# Mutating a minibinder against a bacterial acyl-ACP thioesterase

An arginine on one of this thioesterase's loops meets two aromatic side chains and an aspartate from the starting binder, a 91-residue helical miniprotein.

Target: MAEAPQVWKEKRIVESYDVDLCGRLRPHILFSYLLNSAWNHANGTQYGYAELSARNLMWVLIKFQMVVSTQPKWQDRLSIETWGKRIERLYALRDFRISAPSGATLVSATSSWLILDKTTGRPQRFDANTDGFSWQPQKEEIETNLEKVSELQGGREVASFRVHFSDIDVNRHVGSAKYLQWFMDSHSPDQLEKTIPQTIELSFLTEAILDDRVHVISEQRNESELCSLRRATDNKELCRARIRWGRAE

Starting binder: SDMTEEEMEDLLFELYDRLHAAVEKMKNGEASEEIAEEMIDLIDAVEELKAEFFRKKRESGDSDQDGDVYFKRWINNLLRQAREELRKYFQ

The predicted pose of the binder on its target:
């Protein structure tokens, strides 16, 4: 296989099964588009799924940030770009851009990742000078904030969900996009029809597994909402979000 | 301490590896008083350096990063294993 390009580019059409009743691309599916593009870029390199798994290693998504300038809609044609930005100590940073055919930016995102040993959890160090991967430290879509989303000081339970078989991915854990789906589904239909999540920050803390029951706790802040996803059996926090809502249009 | 966060991190990896090696010797029937005493010292060093590392991160404003959860979990798992092997040895 040829060496991976510096910037991965792919095109997608927003399909009928990707949108909500308003015809807008579901936020967790948008997130899945981005994650899949990251895998398409990494696969076939030393950072691909098979290559890491052969070494008993795995990527773990730590932080994700997304800014939606224009919510994609059913039948929209999207150009998706993603690239490895830089290494910050143990973190590998990756950025994303989604553009319309006109070239207008619809979505900007950034993410941070660790490579962990599957057995011990040992974080792996990077050597960008010798790893053979084309990092793009001068190409920044949005600034990566490595700080955890602020802890909730209170809040109230707004929803409860059970993990089903269909929520489990190839790593035998709940897929990270499912957490965002649960955060979205904890809001009223009226809010979801009138608003979109213009800015989303996600901190991934602990994995959920089959048959877990999870609760969403919500706390309103000045211009944003904090959401916490907690496992019912041990109250462990699985994921935390900061969402800034804006008008749908 | 006058160590940078990166220097503390590097030292934590080095101390982890030394402690891990000692734990493996204890598990594999190579236990001795000398190894047990080394493990006690390494546990103390790892605990102290871990505490100082995260204290320094709080002071610099870098504290509470998402990756800290995974880093702490990794170190604490080894510390737990090490204490278990010491408990078995001194029974």
């Amino acid at each position: 296989m040829a060496e991976a390009p510096q910037v991965w580019k792919e095109k997608r059409i927003v399909e009928s099964y990707d949108v909500d009743l308003c015809g807008r691309l579901r936020p967790h599916i948008l997130f899945s588009y981005l994650l899949n593009s990251a895998w398409n870029h990494a696969n076939g390199t030393q950072y691909g799924y098979a290559e890491l798994s052969a070494r008993n290693l795995m990527w773990v998504l730590i932080k994700f940030q997304m800014v939606v300038s224009t919510q994609p809609k059913w039948q929209d044609r999207l150009s998706i770009e993603t690239w490895g930005k830089r290494i910050e100590r143990l973190y590998a940073l990756r950025d994303f851009r989604i553009s319309a055919p006109s070239g207008a930016t619809l979505v900007s995102a950034t993410s941070s990742w660790l490579i962990l040993d599957k057995t011990t959890g040992r974080p792996q160090r990077f050597d960008a000078n010798t790893d053979g991967f084309s990092w793009q430290p001068q190409k920044e879509e949005i600034e990566t904030n490595l700080e955890k989303v602020s802890e909730l000081q209170g809040g109230r339970e707004v929803a409860s969900f059970r993990v089903h078989f269909s929520d489990i991915d190839v790593n035998r854990h709940v897929g990270s996009a499912k957490y965002l789906q649960w955060f979205m589904d904890s809001h009223s239909p009226d809010q979801l029809e009138k608003t979109i999540p213009q800015t989303i920050e996600l901190s991934f803390l602990t994995e959920a597994i089959l048959d877990d029951r999870v609760h969403v706790i919500s706390e309103q802040r000045n211009e944003s909402e904090l959401c916490s996803l907690r496992r019912a059996t041990d109250n462990k926090e699985l994921c935390r979000a900061r969402i800034r809502w804006g008008r749908a249009e | 301490s006058d160590m940078t966060e990166e220097e503390m991190e590097d030292l934590l990896f080095e101390l982890y590896d030394r402690l891990h090696a000692a734990v493996e010797k204890m598990k594999n029937g190579e236990a001795s008083e000398e190894i047990a005493e080394e493990m006690i010292d390494l546990i103390d060093a790892v605990e102290e350096l871990k505490a100082e590392f995260f204290r320094k991160k709080r002071e610099s404003g870098d504290s509470d990063q998402d990756g800290d959860v995974y880093f702490k979990r990794w170190i604490n798992n080894l510390l737990r294993q090490a204490r278990e092997e010491l408990r078995k040895y001194f029974q």

That arginine is target R122, contacted by binder F13 and D17 on helix 1 and W74 on helix 3. Nearby, binder Y70 rests on hydrophobic strand residues. All structures and effects come from comparing computed models, without any measurement. Mutations are always in the binder, their contact partners are the target's, and each variant is built on and compared with the current lead.

## Variant 1

The mutations are E to L at position 6, D to N at 64 and Y to W at 70. E6 has no steady partner, loop residue D64 salt-bridges K148, and Y70 lies against V60, I62, L114 and L205.

The set likely disfavors complex formation. W70 reaches further, to L116 and E207, but drops a hydrogen bond to L205. N64 loses K148 entirely, which may be the cost.

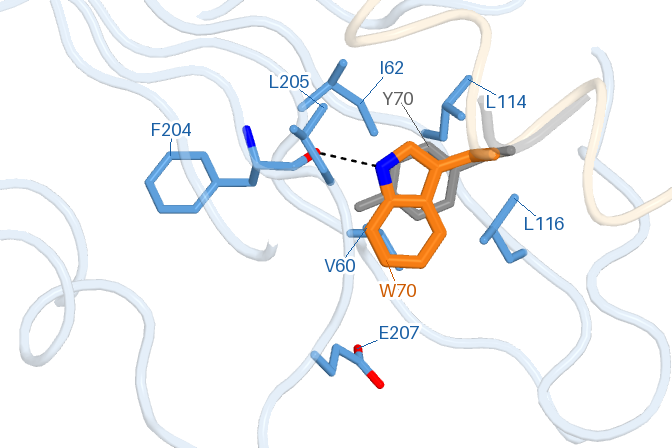
Y to W at 70 near target V60, I62, L114 and L205, with the old side chain gray, the new orange and target residues blue. Dashes in these pictures mark polar contacts in a single prediction; the description keeps to bonds found in a majority of the models.

## Variant 2

Here we have E to D at 5, G to D at 67 and R to K at 73. E5 pairs with R89, while G67 and R73, on helix 3, hydrogen-bond to Y91 and the L205 backbone respectively.

The short version: likely much worse binding. D67 engages R89 and Y91, but D5 and K73 lose their partners and Y70 leaves L205. A side chain at 67 may displace the helix.

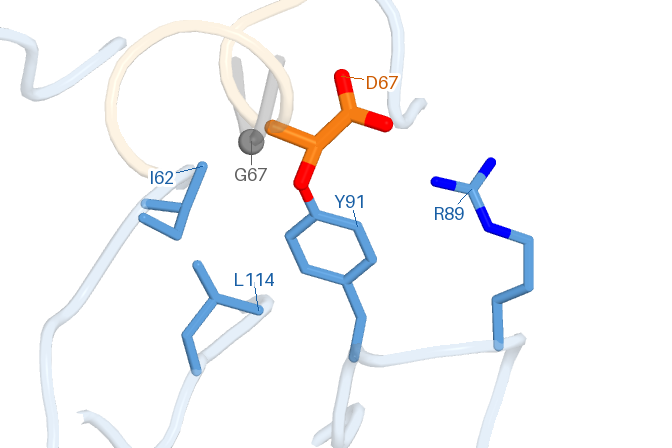
G to D at 67 beside target R89 and Y91.

## Variant 3

This combines E to Q at 5, F to H at 13, D to R at 17 and S to A at 63. E5 pairs with R89, F13 contacts L90, R122 and R125, D17 salt-bridges R122, and S63 brushes E147.

Predicted affinity is severely compromised, with no reliable docking. Placing an arginine opposite R122 plausibly turns attraction into repulsion.

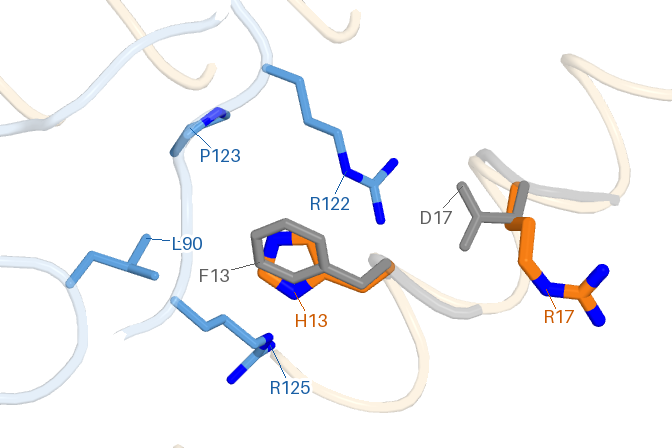
F to H at 13 and D to R at 17, overlaid on the lead's pose near target R122 and R125.

## Variant 4

Next come F to K at 13, D to Y at 17 and D to E at 64. F13 and D17 share R122, and D64 holds K148.

Against this target, the combination is computed to be very unfavorable, and its placement is uncertain. Adding a lysine and removing an acid probably suits the arginine-rich loop poorly.

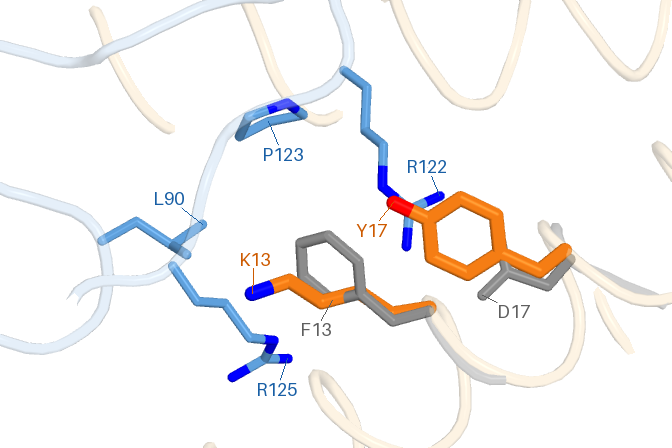
F to K at 13 and D to Y at 17, overlaid on the lead's pose near target R122 and R125.

## Variant 5

The mutations are D to E at 10, D to T at 17 and Y to V at 70. The aspartates pair with R125 and R122 respectively, and Y70 covers the hydrophobic strands.

The predicted outcome is a large loss of affinity, without a dependable pose. Valine is probably too small for that patch, and threonine cannot form a salt bridge.

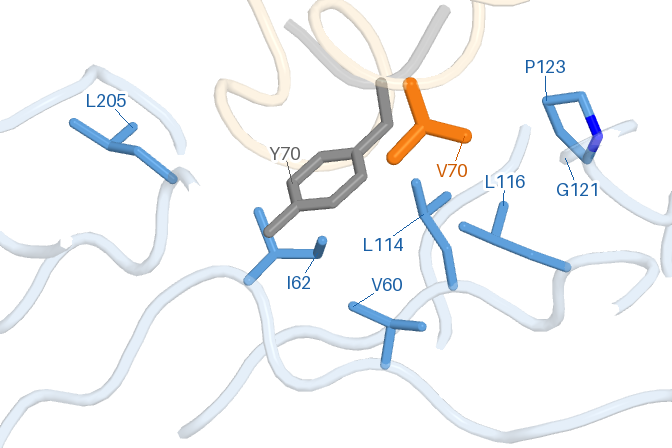
Y to V at 70, overlaid on the lead's pose near target V60, I62 and L114.

## Variant 6

This one has E to L at 6, D to V at 66 and Y to W at 70. E6 is unpaired, Y70 sits on the strands, and D66 touches I62 and K148 while hydrogen-bonding to S203.

Together they tighten predicted binding, and all carry forward. W70 again spreads to L116 and E207. V66 gives up the S203 hydrogen bond but keeps its packing. Variant 1 shares the other two mutations, so the difference presumably lies in gaining valine beside greasy I62, retaining D64, or both.

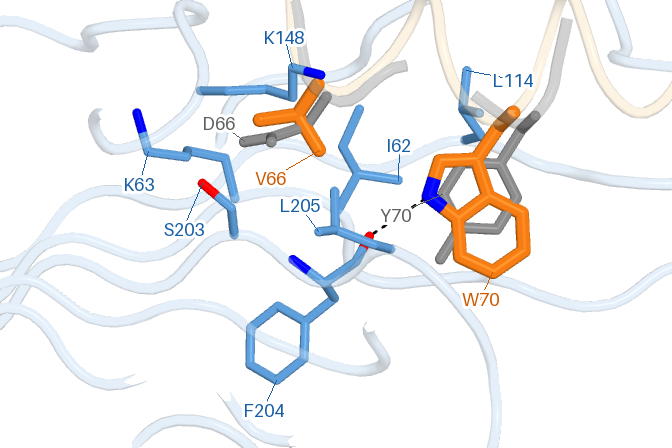
Y to W at 70 and D to V at 66 near target I62, L114, K148 and L205.

## Variant 7

Now we get Y to S at 16, F to D at 53 and V to F at 66. Y16 grazes T120, F53 on helix 2 grazes R89, and V66 nestles against I62, K148 and S203.

This likely disfavors complex formation strongly, and no convincing pose emerges. Phenylalanine may overfill the space at 66, and losing two aromatics could destabilize the binder.

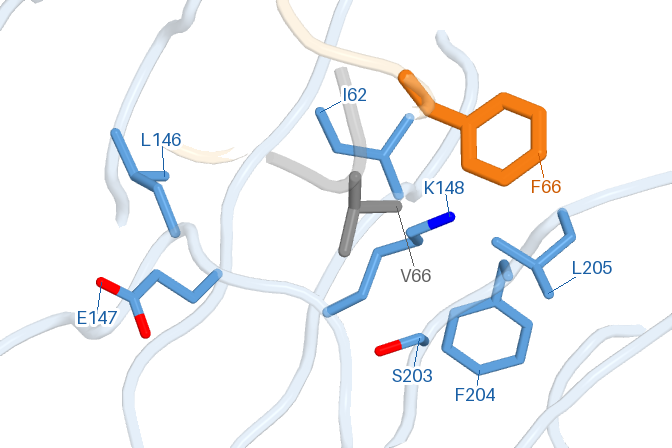
V to F at 66, overlaid on the lead's pose near target I62, K148 and S203.

## Variant 8

The set is E to F at 9, Q to M at 65 and V to E at 66. E9 contacts R89 and L90, Q65 leans on L146, and V66 on I62.

In short, binding is likely far worse, with the docking unresolved. A long acid may fit badly against I62, though E9's salt bridge goes too.

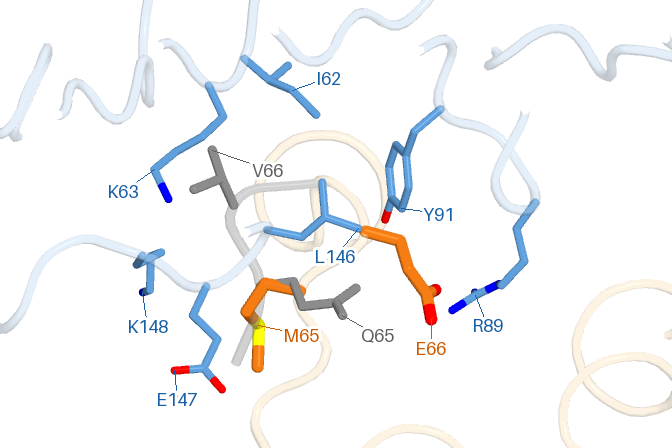
V to E at 66 and Q to M at 65, overlaid on the lead's pose near target I62 and L146.

## Variant 9

This takes E to L at 5, S to G at 63 and D to G at 64. E5 is now unpaired, S63 skims E147, and D64 holds K148 through both charge and backbone.

Predicted affinity is essentially unaltered, and the lead stays. G64 keeps the backbone hydrogen bond, suggesting the salt bridge is dispensable.

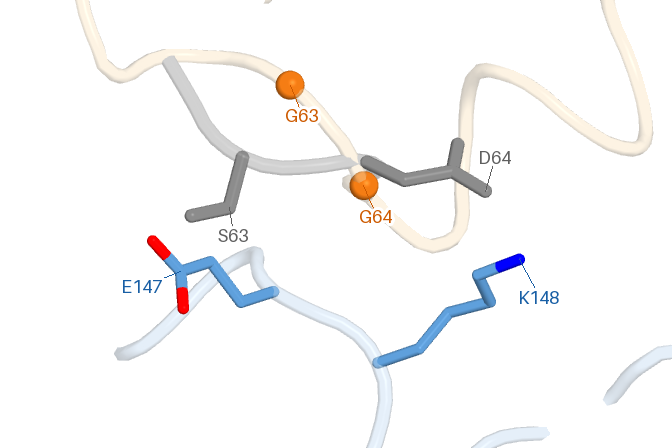
D to G at 64 and S to G at 63 beside target E147 and K148.

## Variant 10

The mutations are E to A at 5, F to M at 13, D to P at 17 and F to Y at 53. E5 is free, F13 spans L90, R122, P123 and R125, D17 pairs with R122, and F53 is just within reach of R89.

The modelled effect is strongly unfavorable. Y53 hydrogen-bonds to R89, but M13 leaves L90 and P123. Proline removes the salt bridge and may distort helix 1.

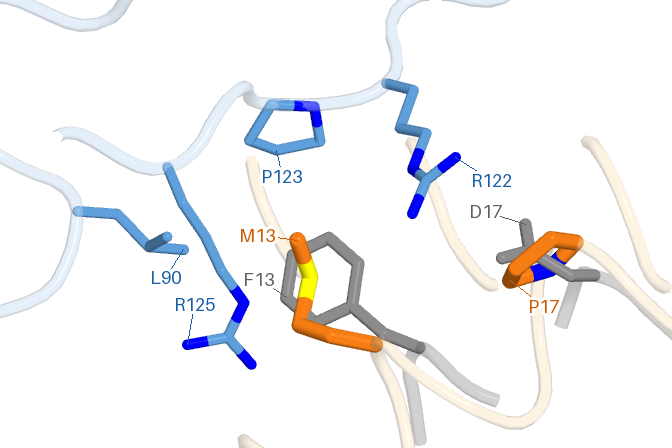
F to M at 13 and D to P at 17 near target L90, R122 and R125.

## Variant 11

Here come Y to V at 16, D to N at 64, R to K at 73 and Q to M at 81. Y16 brushes T120, D64 holds K148, R73 hydrogen-bonds to L205 and T206, and Q81 has no partner.

The prediction is a gain of affinity, making this the current lead. Unlike in variant 1, N64 hydrogen-bonds to the K148 backbone. K73 keeps L205, and binder W74 and N77 pick up T120. Helix 3 may seat better, but no single mutation can be credited.

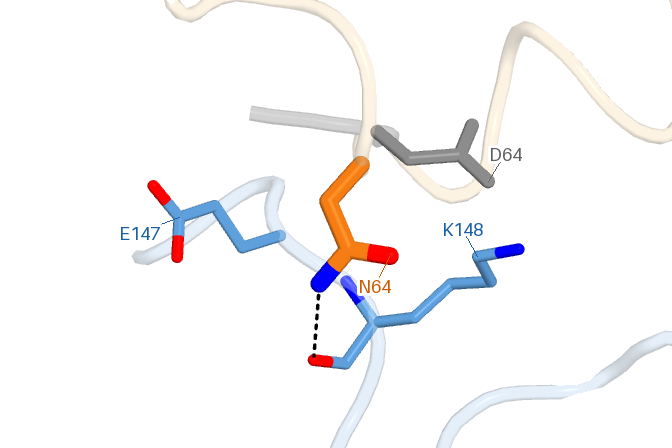
D to N at 64 beside target E147 and K148.

## Variant 12

This has Q to I at 65, V to T at 66 and K to T at 73. Q65 touches L146, V66 meets I62 and K148, and K73 reaches the L205 backbone.

Built into the lead, these loosen predicted binding. I65 adds packing and T66 adds hydrogen bonds, but T73 loses L205 and binder N77 loses T120. Burying a hydroxyl or shortening residue 73 may outweigh the gains.

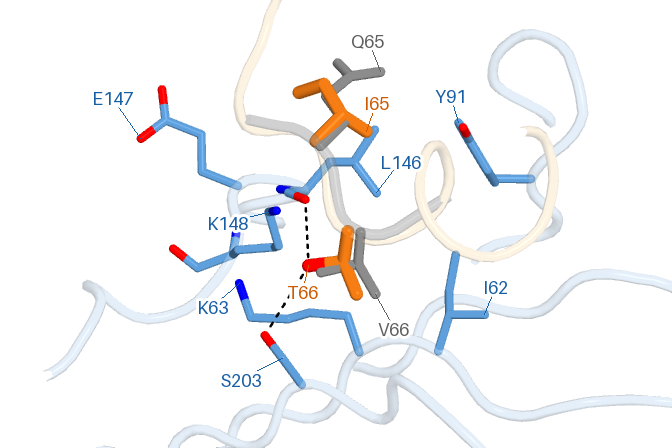
V to T at 66 and Q to I at 65 near target I62, Y91, L146 and S203.

## Variant 13

The mutations are E to Q at 9, E to R at 37 and L to K at 79. Only E9 contacts the target, through a salt bridge to R89.

The trio likely favors complex formation and carries forward. Q9 hydrogen-bonds to R89, while R37 and K79 make no steady contact, so the contacts don't explain the gain.

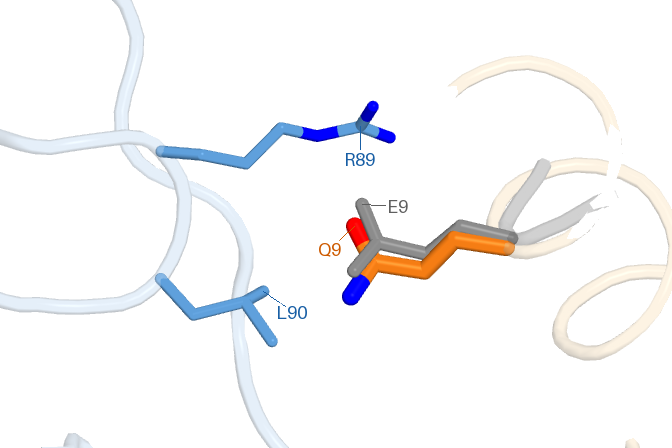
E to Q at 9 beside target R89 and L90.

## Variant 14

Next are Q to E at 9, D to W at 17 and N to S at 64. Their current partners are R89, R122 and K148, respectively.

The short version: likely much worse binding, with no trustworthy pose. Since earlier leads carry E9 and position 64 tolerates glycine, losing D17 is the main suspect.

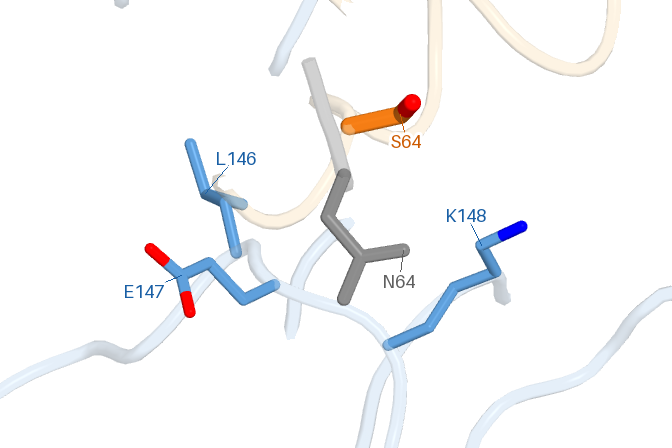
N to S at 64, overlaid on the lead's pose near target E147 and K148.

## Variant 15

This combines F to Y at 13, D to A at 17 and N to H at 64. F13 and D17 engage the R122 loop, and N64 holds K148.

Expected affinity is badly compromised. Y13 hydrogen-bonds to R122 and P123 but leaves L90, while A17 and H64 only graze their partners. The new polar contacts apparently cannot replace what is lost.

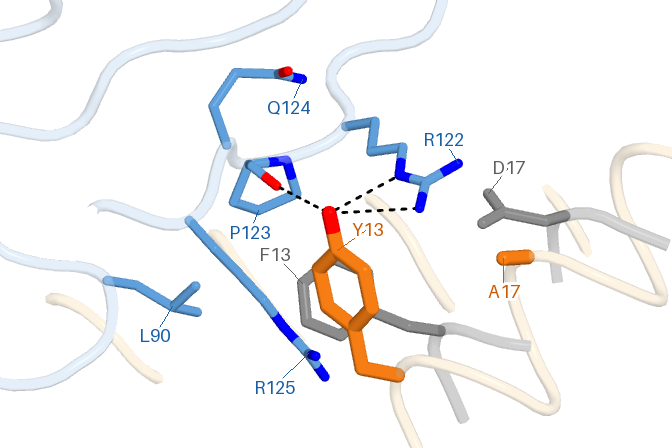
F to Y at 13 and D to A at 17 near target L90, R122 and P123.

## Variant 16

The set is Q to E at 9, F to L at 13, D to N at 17 and H to S at 20. Q9 bonds to R89, F13 and D17 meet R122, and H20 skims T120.

The computed effect is highly unfavorable. E9 and S20 find no partner, L13 only brushes R125, N17 offers R122 a neutral hydrogen bond, and binder D10 loses R125. Helix 1 seems to lose much of its grip.

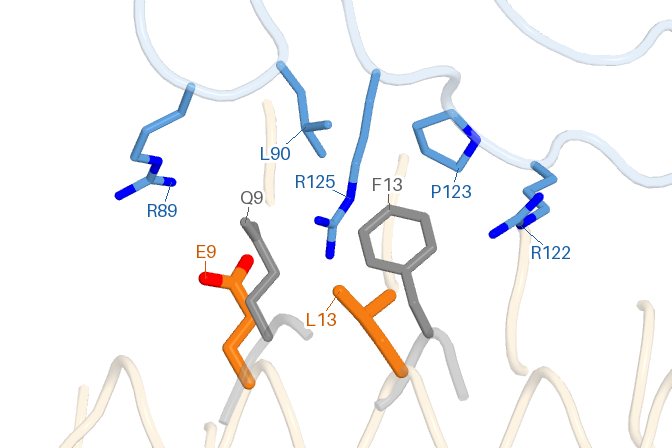
F to L at 13 and Q to E at 9 near target R89, L90 and R125.

## Variant 17

Here we have Q to V at 9, D to E at 17 and W to L at 74. Q9 meets R89, D17 pairs with R122, and W74 lies along T120 through P123.

The predicted outcome is a steep loss of affinity, with no settled pose. Leucine probably covers too little of the loop, and glutamate, despite its charge, may be too long.

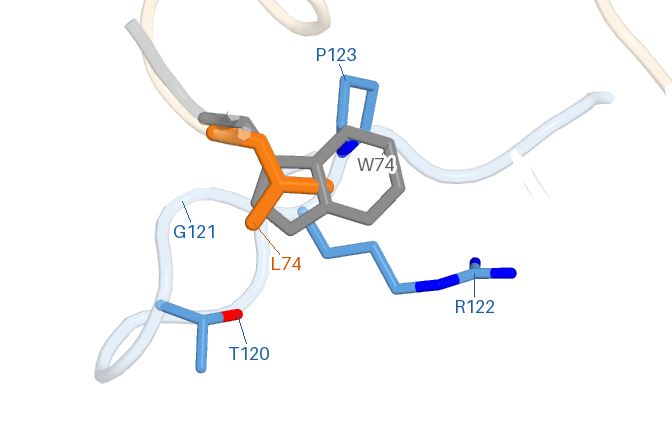
W to L at 74, overlaid on the lead's pose near target T120 through P123.

## Variant 18

The mutations are F to Q at 13, N to D at 64, G to M at 67 and K to F at 73. F13 spans L90 and the R122 loop, N64 holds K148, G67 grazes I62 and Y91, and K73 bonds to L205.

Together they greatly loosen modelled binding, leaving the pose uncertain. Lost packing at 13, crowding at 67 and a missing hydrogen-bond donor at 73 could all contribute.

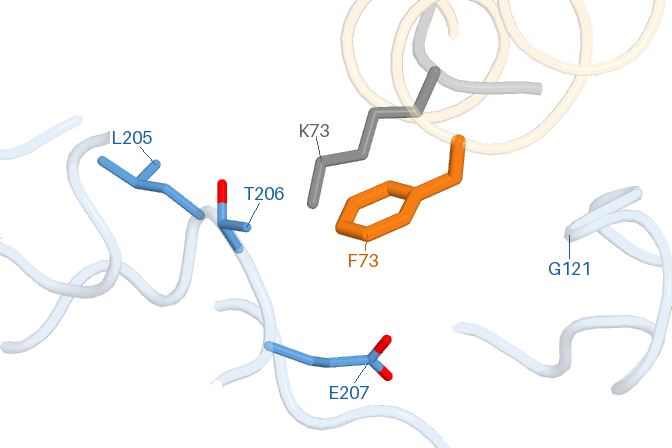
K to F at 73, overlaid on the lead's pose near target L205, T206 and E207.

## What this target wants

The best design is variant 13, which includes the mutations from variants 6 and 11. It has a confidently modelled interface and is predicted to bind far better than the start.

Final binder: SDMTELEMQDLLFELVDRLHAAVEKMKNGEASEEIAREMIDLIDAVEELKAEFFRKKRESGDSNQVGDVWFKKWINNLKRMAREELRKYFQ

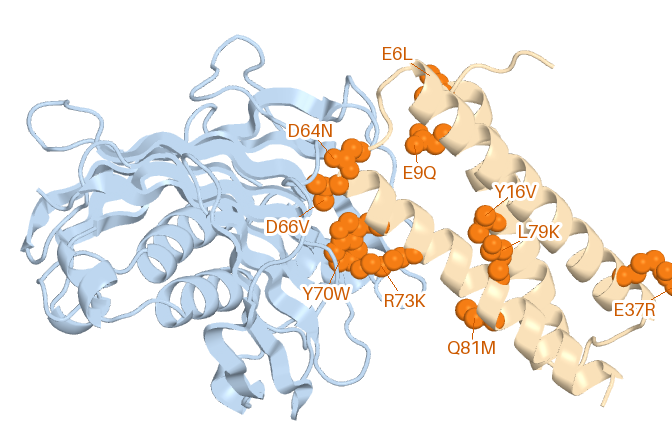
The final complex, with the target pale blue, the binder pale orange and side chains that differ from the start as orange spheres.

The predictions favor large aromatics on helix 3: W70 over the target's hydrophobic strands and W74 along its R122 loop. On helix 1, they favor F13 against target L90 and P123, with D17 and D10 pairing with target R122 and R125. Every variant replacing F13 or D17 fares far worse, though always alongside other mutations.

Around those anchors, the models prefer a compact hydrophobe at 66, glycine at 67 and a long hydrogen-bond donor at 73. Position 64 seems to need its backbone bond to target K148 more than a charge, and neutral glutamine suffices at 9. They argue against positive charge facing the target's arginines, smaller aromatic anchors, bulk at 66 or 67, and trading hydrophobic packing for extra hydrogen bonds.